# Fitting a minibinder to a PTS sugar transporter subunit IIB

The starting design was a 64-residue minibinder whose second and third helices lay against a helix of its target, PTS sugar transporter subunit IIB from Collinsella.

Target: MIKLCRVDSRLVHGQTVFSWYPTLEANAILVVSDEYAASKERIQALRIAKPADAKLVVKSVEDSIVALNGSAVDKYELIVVAGNVHDACEVARACPKITSVNLGGARPLGDSVKELGPAVRLSQSDINEIKKAMADGIEFEVRQVASEKKRIVTSFDL

Starting binder: GLPFDAEEVLAEVRKMSVEDTRLFTKDFFNAMEQTDDEMEFLLELVRIYYKKAGLEDVEEDDVN

Predicted starting complex, target first:
Amino acid sequence: MIKLCRVDSRLVHGQTVFSWYPTLEANAILVVSDEYAASKERIQALRIAKPADAKLVVKSVEDSIVALNGSAVDKYELIVVAGNVHDACEVARACPKITSVNLGGARPLGDSVKELGPAVRLSQSDINEIKKAMADGIEFEVRQVASEKKRIVTSFDL
Amino acid sequence: GLPFDAEEVLAEVRKMSVEDTRLFTKDFFNAMEQTDDEMEFLLELVRIYYKKAGLEDVEEDDVN
Repeated sequence: MIKLCRVDSRLVHGQTVFSWYPTLEANAILVVSDEYAASKERIQALRIAKPADAKLVVKSVEDSIVALNGSAVDKYELIVVAGNVHDACEVARACPKITSVNLGGARPLGDSVKELGPAVRLSQSDINEIKKAMADGIEFEVRQVASEKKRIVTSFDL
Repeated sequence: GLPFDAEEVLAEVRKMSVEDTRLFTKDFFNAMEQTDDEMEFLLELVRIYYKKAGLEDVEEDDVN
């Protein structure tokens, strides 16, 4: 079961490890990253960072979509993490089981034009992709940790 | 660009225990901004740790 789909520019770090993973009673983490999936050493770094008891799976965006639409996901209590808004939107729009995306930490490479929270900075490209996913009926919410009140994104006119 | 001398820090990391190397690597991963220079430094830390741990030739699934 997919318990969470999270954007986190630091991928698997303290908020995921100490808040989301135990609170959601997860047992596996899928990291969605073309860069990390192509590098044994980057995967090894994630193995050092992950919760000790977690199953770690690292896949490209394309392979993540295939896996999430298959039956293999049913074996796990799964957190899905992408490093940026683009990858999260690609996955969420292609995977009917994902109906909500958590914006935990986002730092665009280019200019930030909107800040939705202390760790959520978005470019215009990020906003455009979120709007497309929202038009498909996907919810976006802002929380850094599981104990925070869920804040649903309704517009970007702040 | 790193805000520290990479070769000097790596020299100190090589002197650490295997567990301290793991913790240093984990802490650096959690703190980094994912820049190219920070990624390159992280991968050196990972290589040092896996060598110390005797896990160079072990598949990732066997590391857990």

Binder T25, F29, V46, Y49 and Y50 covered the target stretch from Q44 to A49, while binder E33 formed salt bridges with target R10 and R107. All structures and outcomes here were computed, and none was measured.

## Along the target helix

The first variant was M39L+V46L+R47K+Y50F. Binder M39 had touched target Y36 and R42, V46 and Y50 had flanked target Q44, and R47 had paired with target E41. Predicted affinity was far lower. No reliable pose emerged, leaving the cause unclear.

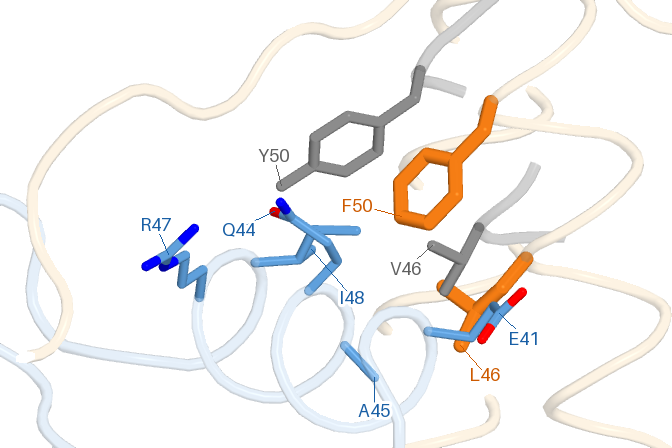
V46L and Y50F near target Q44, A45 and I48, with old side chains gray, new ones orange and target residues blue. Throughout, dashed lines are the polar contacts of just the one model drawn; the text follows the consensus of the predictions, so the two can differ.

## The second helix and the tail

F29Y+V63I, also made from the starting design, changed a ring resting on target Y36, L46 and A49 and a tail valine with no lasting contact. It scored far above the start, and both changes were kept.

Binder Y29 hydrogen-bonded to the backbone of target R10 and V12, which a phenylalanine side chain cannot do. Binder I63 settled among target L30, V57, A72, V73 and Y76, and neighboring D62 gained bonds to target K55 and K59. Either the added hydroxyl or the larger hydrophobic tail residue could have driven the gain.

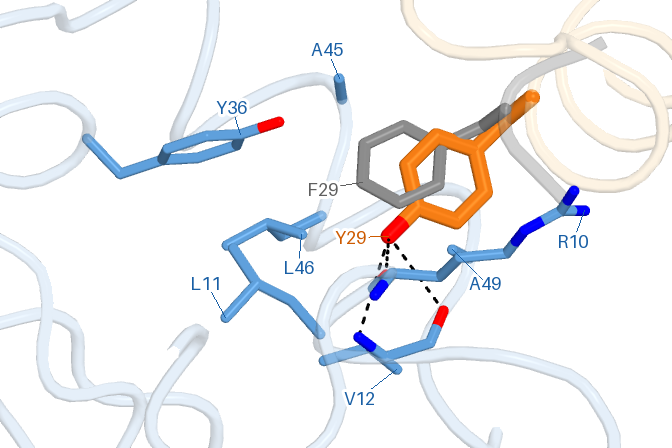
F29Y beside target R10, V12, L46 and A49.

Next came N30F+Y50M+E56D+E60Y. Binder N30 had bonded through its backbone to target R10 and H13, as had E56 to target K40. Y50 had contacted target Q44 and I48, and E60 target I43. Predicted binding was improved, making this the best design so far.

F30 lay against target H13 and A49, M50 against target K40, E41 and Q44, and Y60 against target I43 and R47, with a hydrogen bond to Q44. Binder D56 kept the backbone bond. Burying more nonpolar surface may have helped.

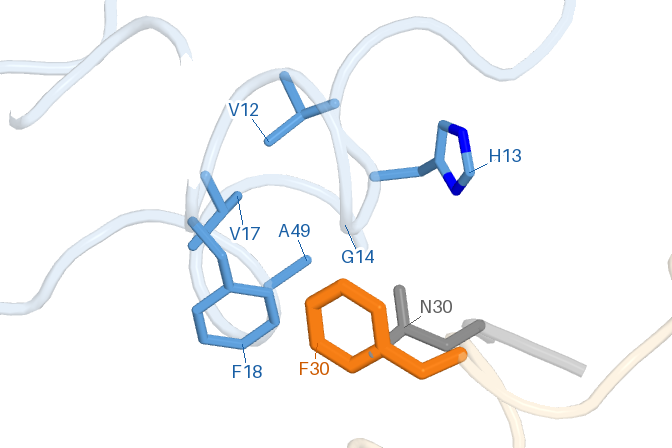
N30F near target H13, G14 and A49.

F30V+V46A+L55V+D62T altered that new ring, two residues touching target Q44 (V46 and L55), and the aspartate paired with target K59. The set was predicted to be strongly deleterious. V30 only grazed target H13, A46 retained just target E41, V55 lost steady contact, and T62 kept its backbone bond without the salt bridge. Thinner packing and the missing charge probably both contributed.

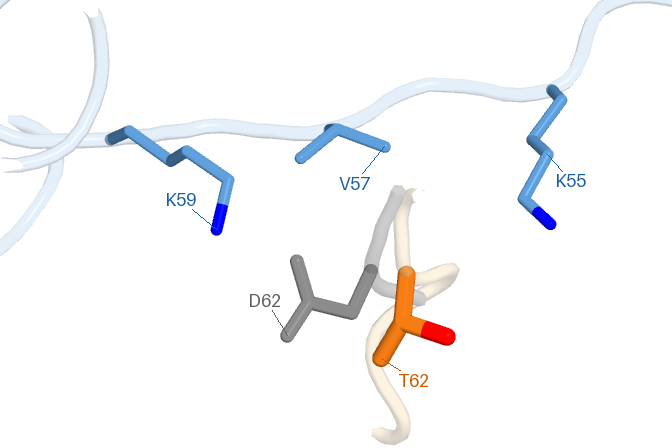
D62T beside target K55, V57 and K59.

## Around the target's arginine and histidine loop

In Y29V+E33W+L55Q, the outgoing residues were the hydrogen-bonding tyrosine, a glutamate paired with target R10, and a leucine on target Q44. This variant was predicted to bind far more weakly. V29 reached only target A49 and W33 found no stable partner, although Q55 hydrogen-bonded to target Q44. Valine likely lacked both the reach and the polar tip to engage the loop.

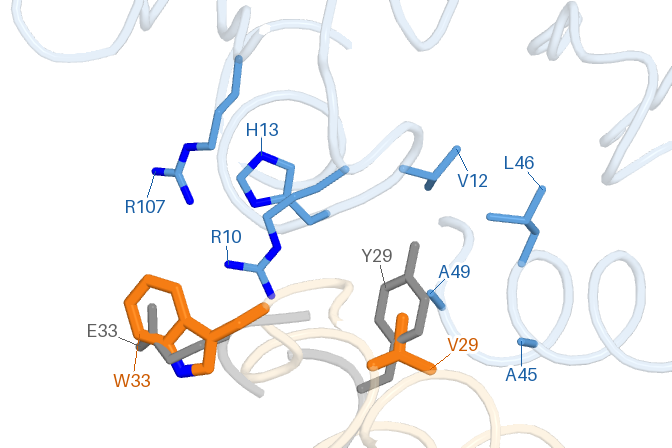
Y29V and E33W near target R10, V12, A49 and R107.

Y29F+F30N+M50Y+Y60V restored three starting residues, at positions contacting target V12, H13 and Q44, and removed the ring on target I43 and R47. It scored below the best design so far. F29 still packed but lost the hydroxyl's bonds, N30 made polar contacts with the loop, Y50 returned to target Q44 and I48, and V60 had no steady contact. The result suggested that Y29, F30 and M50 suited this surface better as a group.

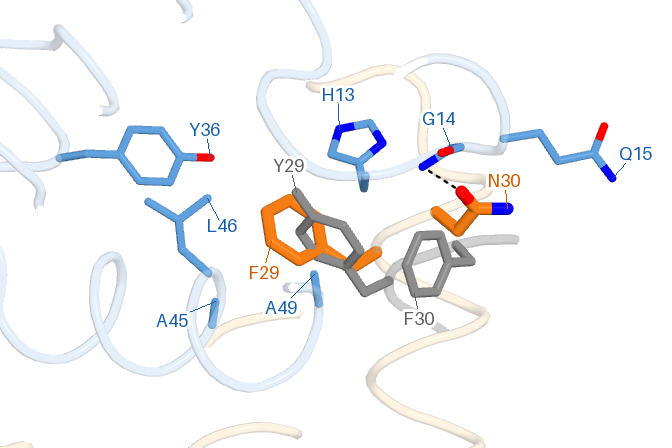
Y29F and F30N near target H13, G14, L46 and A49.

Y29T+R47K+D62L replaced the loop-binding tyrosine and the salt-bridge partners of target E41 and K59. Predicted binding was greatly reduced. T29 merely brushed target H13 and A49, while K47 touched target E41 and L62 touched target V57, neither forming a salt bridge. Losing polar anchors at both ends of the interface was a plausible cause.

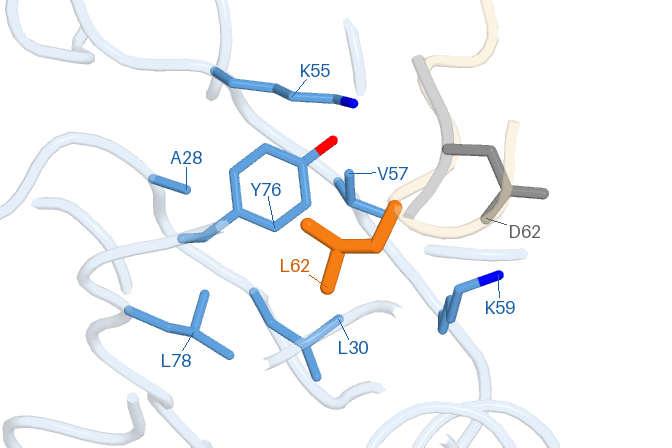
D62L near target K55, V57 and K59.

## The third helix and its surroundings

L42V+Y49A+I63M changed a leucine skimming target A45, a tyrosine on target Q44 and I48, and the isoleucine in the hydrophobic pocket. Predicted affinity was much lower. V42 remained marginal and M63 still occupied the pocket, but A49 no longer reached the target. The missing ring was the clearest suspect, though methionine's flexibility may also have mattered.

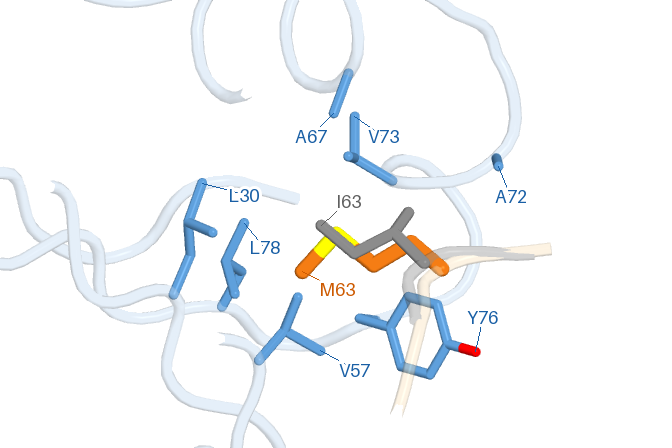
I63M among target L30, V57, V73, Y76 and L78.

Before M32E+M50N, binder M32 had only lightly touched target R10, and M50 had spanned target K40, E41 and Q44. The pair was predicted to be deleterious. E32 gained a backbone bond to target R10, while N50 contacted only target Q44, adding a hydrogen bond. Those bonds apparently did not replace methionine's packing along the target's long side chains.

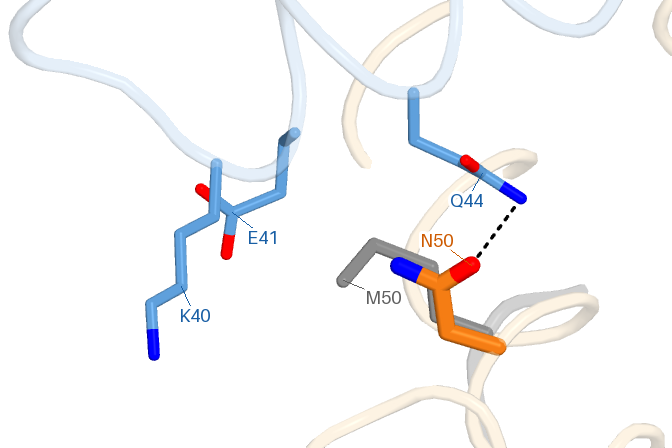
M50N beside target K40, E41 and Q44.

F30L+D61P exchanged the ring on target H13 and A49 and an aspartate that paired with target R47 and touched K55. The variant was predicted to bind more weakly. Binder L30 kept only target H13, and P61 packed without a salt bridge. Binder Y29 also lost its packing on target V12, hinting that F30 supported its neighbor.

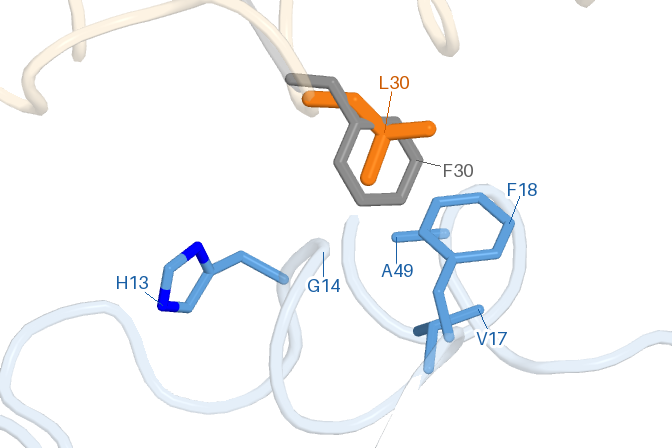
F30L near target H13, F18 and A49.

## The hydrophobic pocket and the salt bridges

A11R+Q34E+I63F involved an alanine outside the interface, a glutamine on target R10, and the pocket isoleucine. Predicted binding was essentially unchanged, and the changes were not kept. Binder R11 made no steady contact, E34 hydrogen-bonded to target S9, and F63 additionally reached target K59, A67 and L78. The pocket seemed to accept a ring without rewarding it.

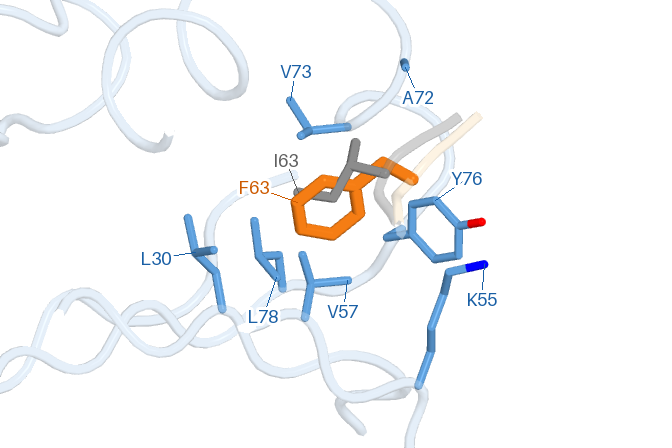
I63F among target L30, V57, V73 and Y76.

A11R+E33D+Y60V+I63F repeated two of those changes while shortening the glutamate paired with target R10 and the tyrosine on target I43 and R47. This combination was predicted to be about neutral. D33 only grazed target R107, V60 lost contact, and F63 filled the pocket again. Binder E33 and Y60 therefore looked dispensable, unless the other changes had offset their loss.

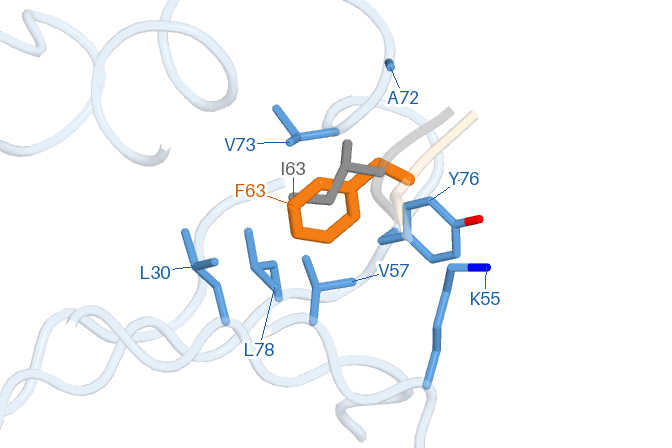
I63F with target V57, A72, Y76 and L78.

E33L+L42E+L43Y+D62E changed the partners of target R10 and K59, along with L42 near target A45 and L43 on target E41 and R42. It scored far below the best design so far. The binder could not be placed with confidence, so contacts offered no explanation.

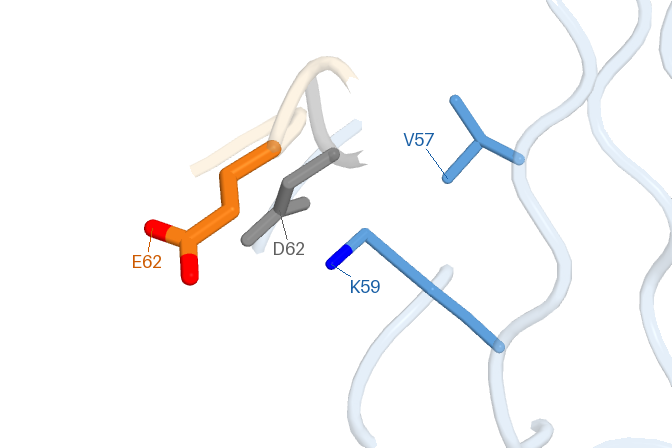
D62E beside target V57 and K59.

In E33N+R47K+D56P+I63E, the old residues had bonded to target R10, E41 and K40 and filled the pocket, respectively. Predicted affinity was far lower, and no dependable pose was found. Burying glutamate in a hydrophobic pocket would be costly, although that change was not tested alone.

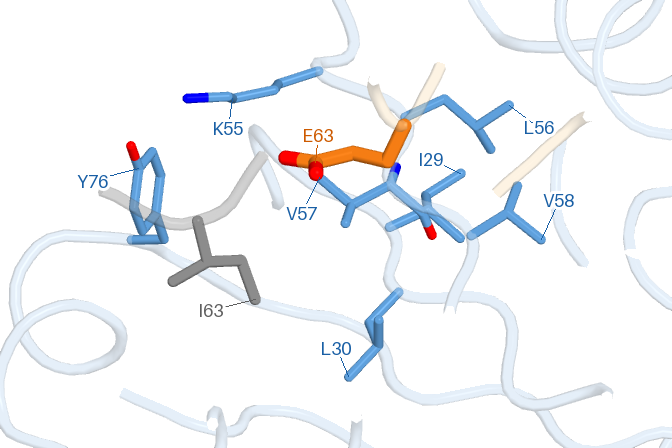
I63E near target L30, V57 and Y76, with the variant laid onto the earlier design's pose.

## From the third helix into the tail

K26M+M50E+D57S replaced a lysine on target I48, the methionine across target K40, E41 and Q44, and an aspartate without a regular partner. Predicted binding was sharply reduced. M26 still touched target I48 and S57 stayed free, but E50 retained only target Q44. A negative charge near target E41 may have been unfavorable.

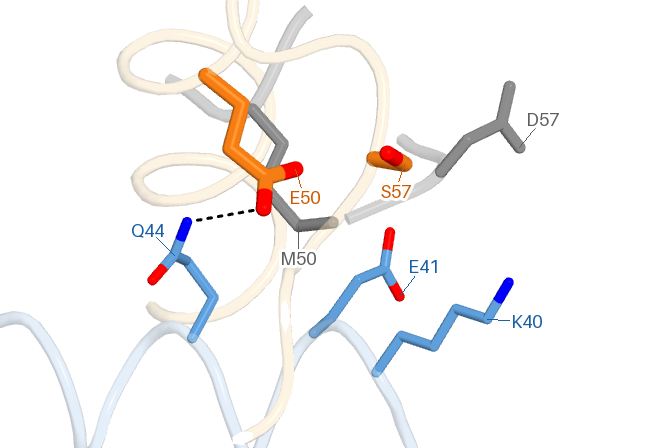
M50E and D57S near target K40, E41 and Q44.

R47K+D57E+V58P changed the arginine paired with target E41 and two loop residues lacking steady contacts. It was predicted to be beneficial, and all three changes were carried forward.

P58 nestled against target K40, I43 and Q44, E57 brushed target K40, and binder E59 gained a salt bridge to target R47. Binder K47 touched target E41 without the former salt bridge. Proline may have steadied the loop while adding nonpolar contact. R47K had also appeared in three much lower-scoring variants, a reminder that a combination's outcome cannot be assigned to each member.

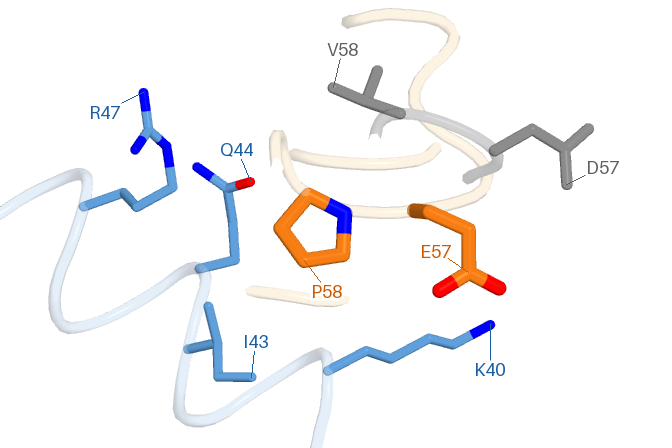
V58P and D57E near target K40, I43 and Q44, with the old binder laid onto the new pose.

From that design, L42A+D62E trimmed the leucine at the edge of target A45 and lengthened the aspartate bonded to target K55 and K59. The variant was predicted to bind far more weakly and gave no trustworthy pose. The tail may have needed aspartate's exact reach, or L42 may have supported the binder's fold.

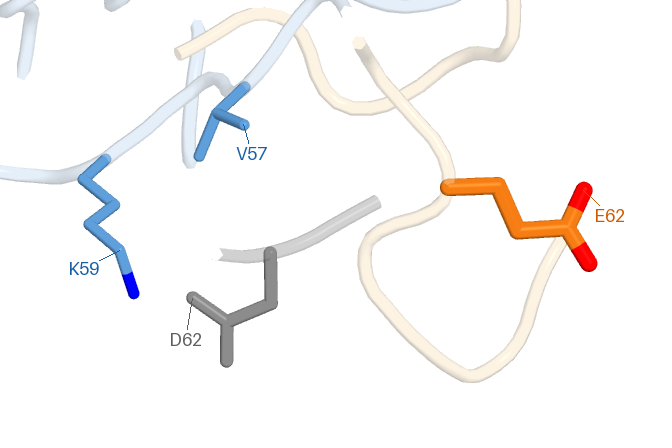
D62E near target V57 and K59, with the variant laid onto the earlier design's pose.

## The whole interface

The best design overall was F29Y+N30F+R47K+Y50M+E56D+D57E+V58P+E60Y+V63I. It scored far above the start, with a confidently predicted interface.

Final binder: GLPFDAEEVLAEVRKMSVEDTRLFTKDFYFAMEQTDDEMEFLLELVKIYMKKAGLDEPEYDDIN

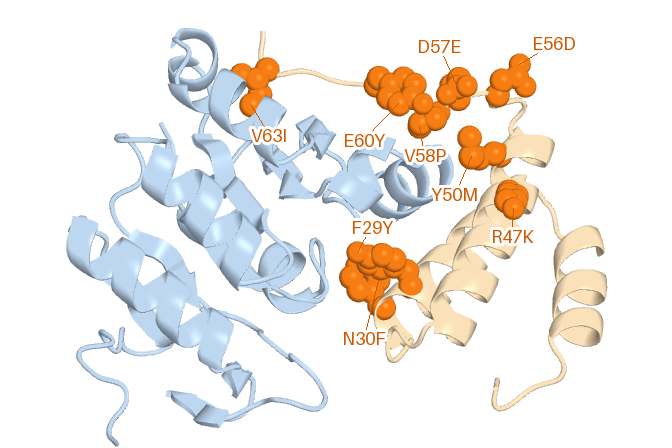
The final complex, with the target pale blue, the binder pale orange and side chains that differ from the start as orange spheres.

The predictions favored a binder that engaged three regions. At the target's R10–H13 loop, they preferred a hydrogen-bonding tyrosine at binder position 29 and phenylalanine at 30. Along the target helix, they favored packing from binder V46, Y49, M50 and P58. In the binder's tail, they favored aspartate at 62, facing target K59, and isoleucine or phenylalanine at 63 for the hydrophobic pocket.

Because changes always came in groups, these preferences remained inferences. The predictions argued against shrinking binder positions 29, 30 or 49, putting asparagine or glutamate at 50, replacing L42 or D62, and placing a charge at 63.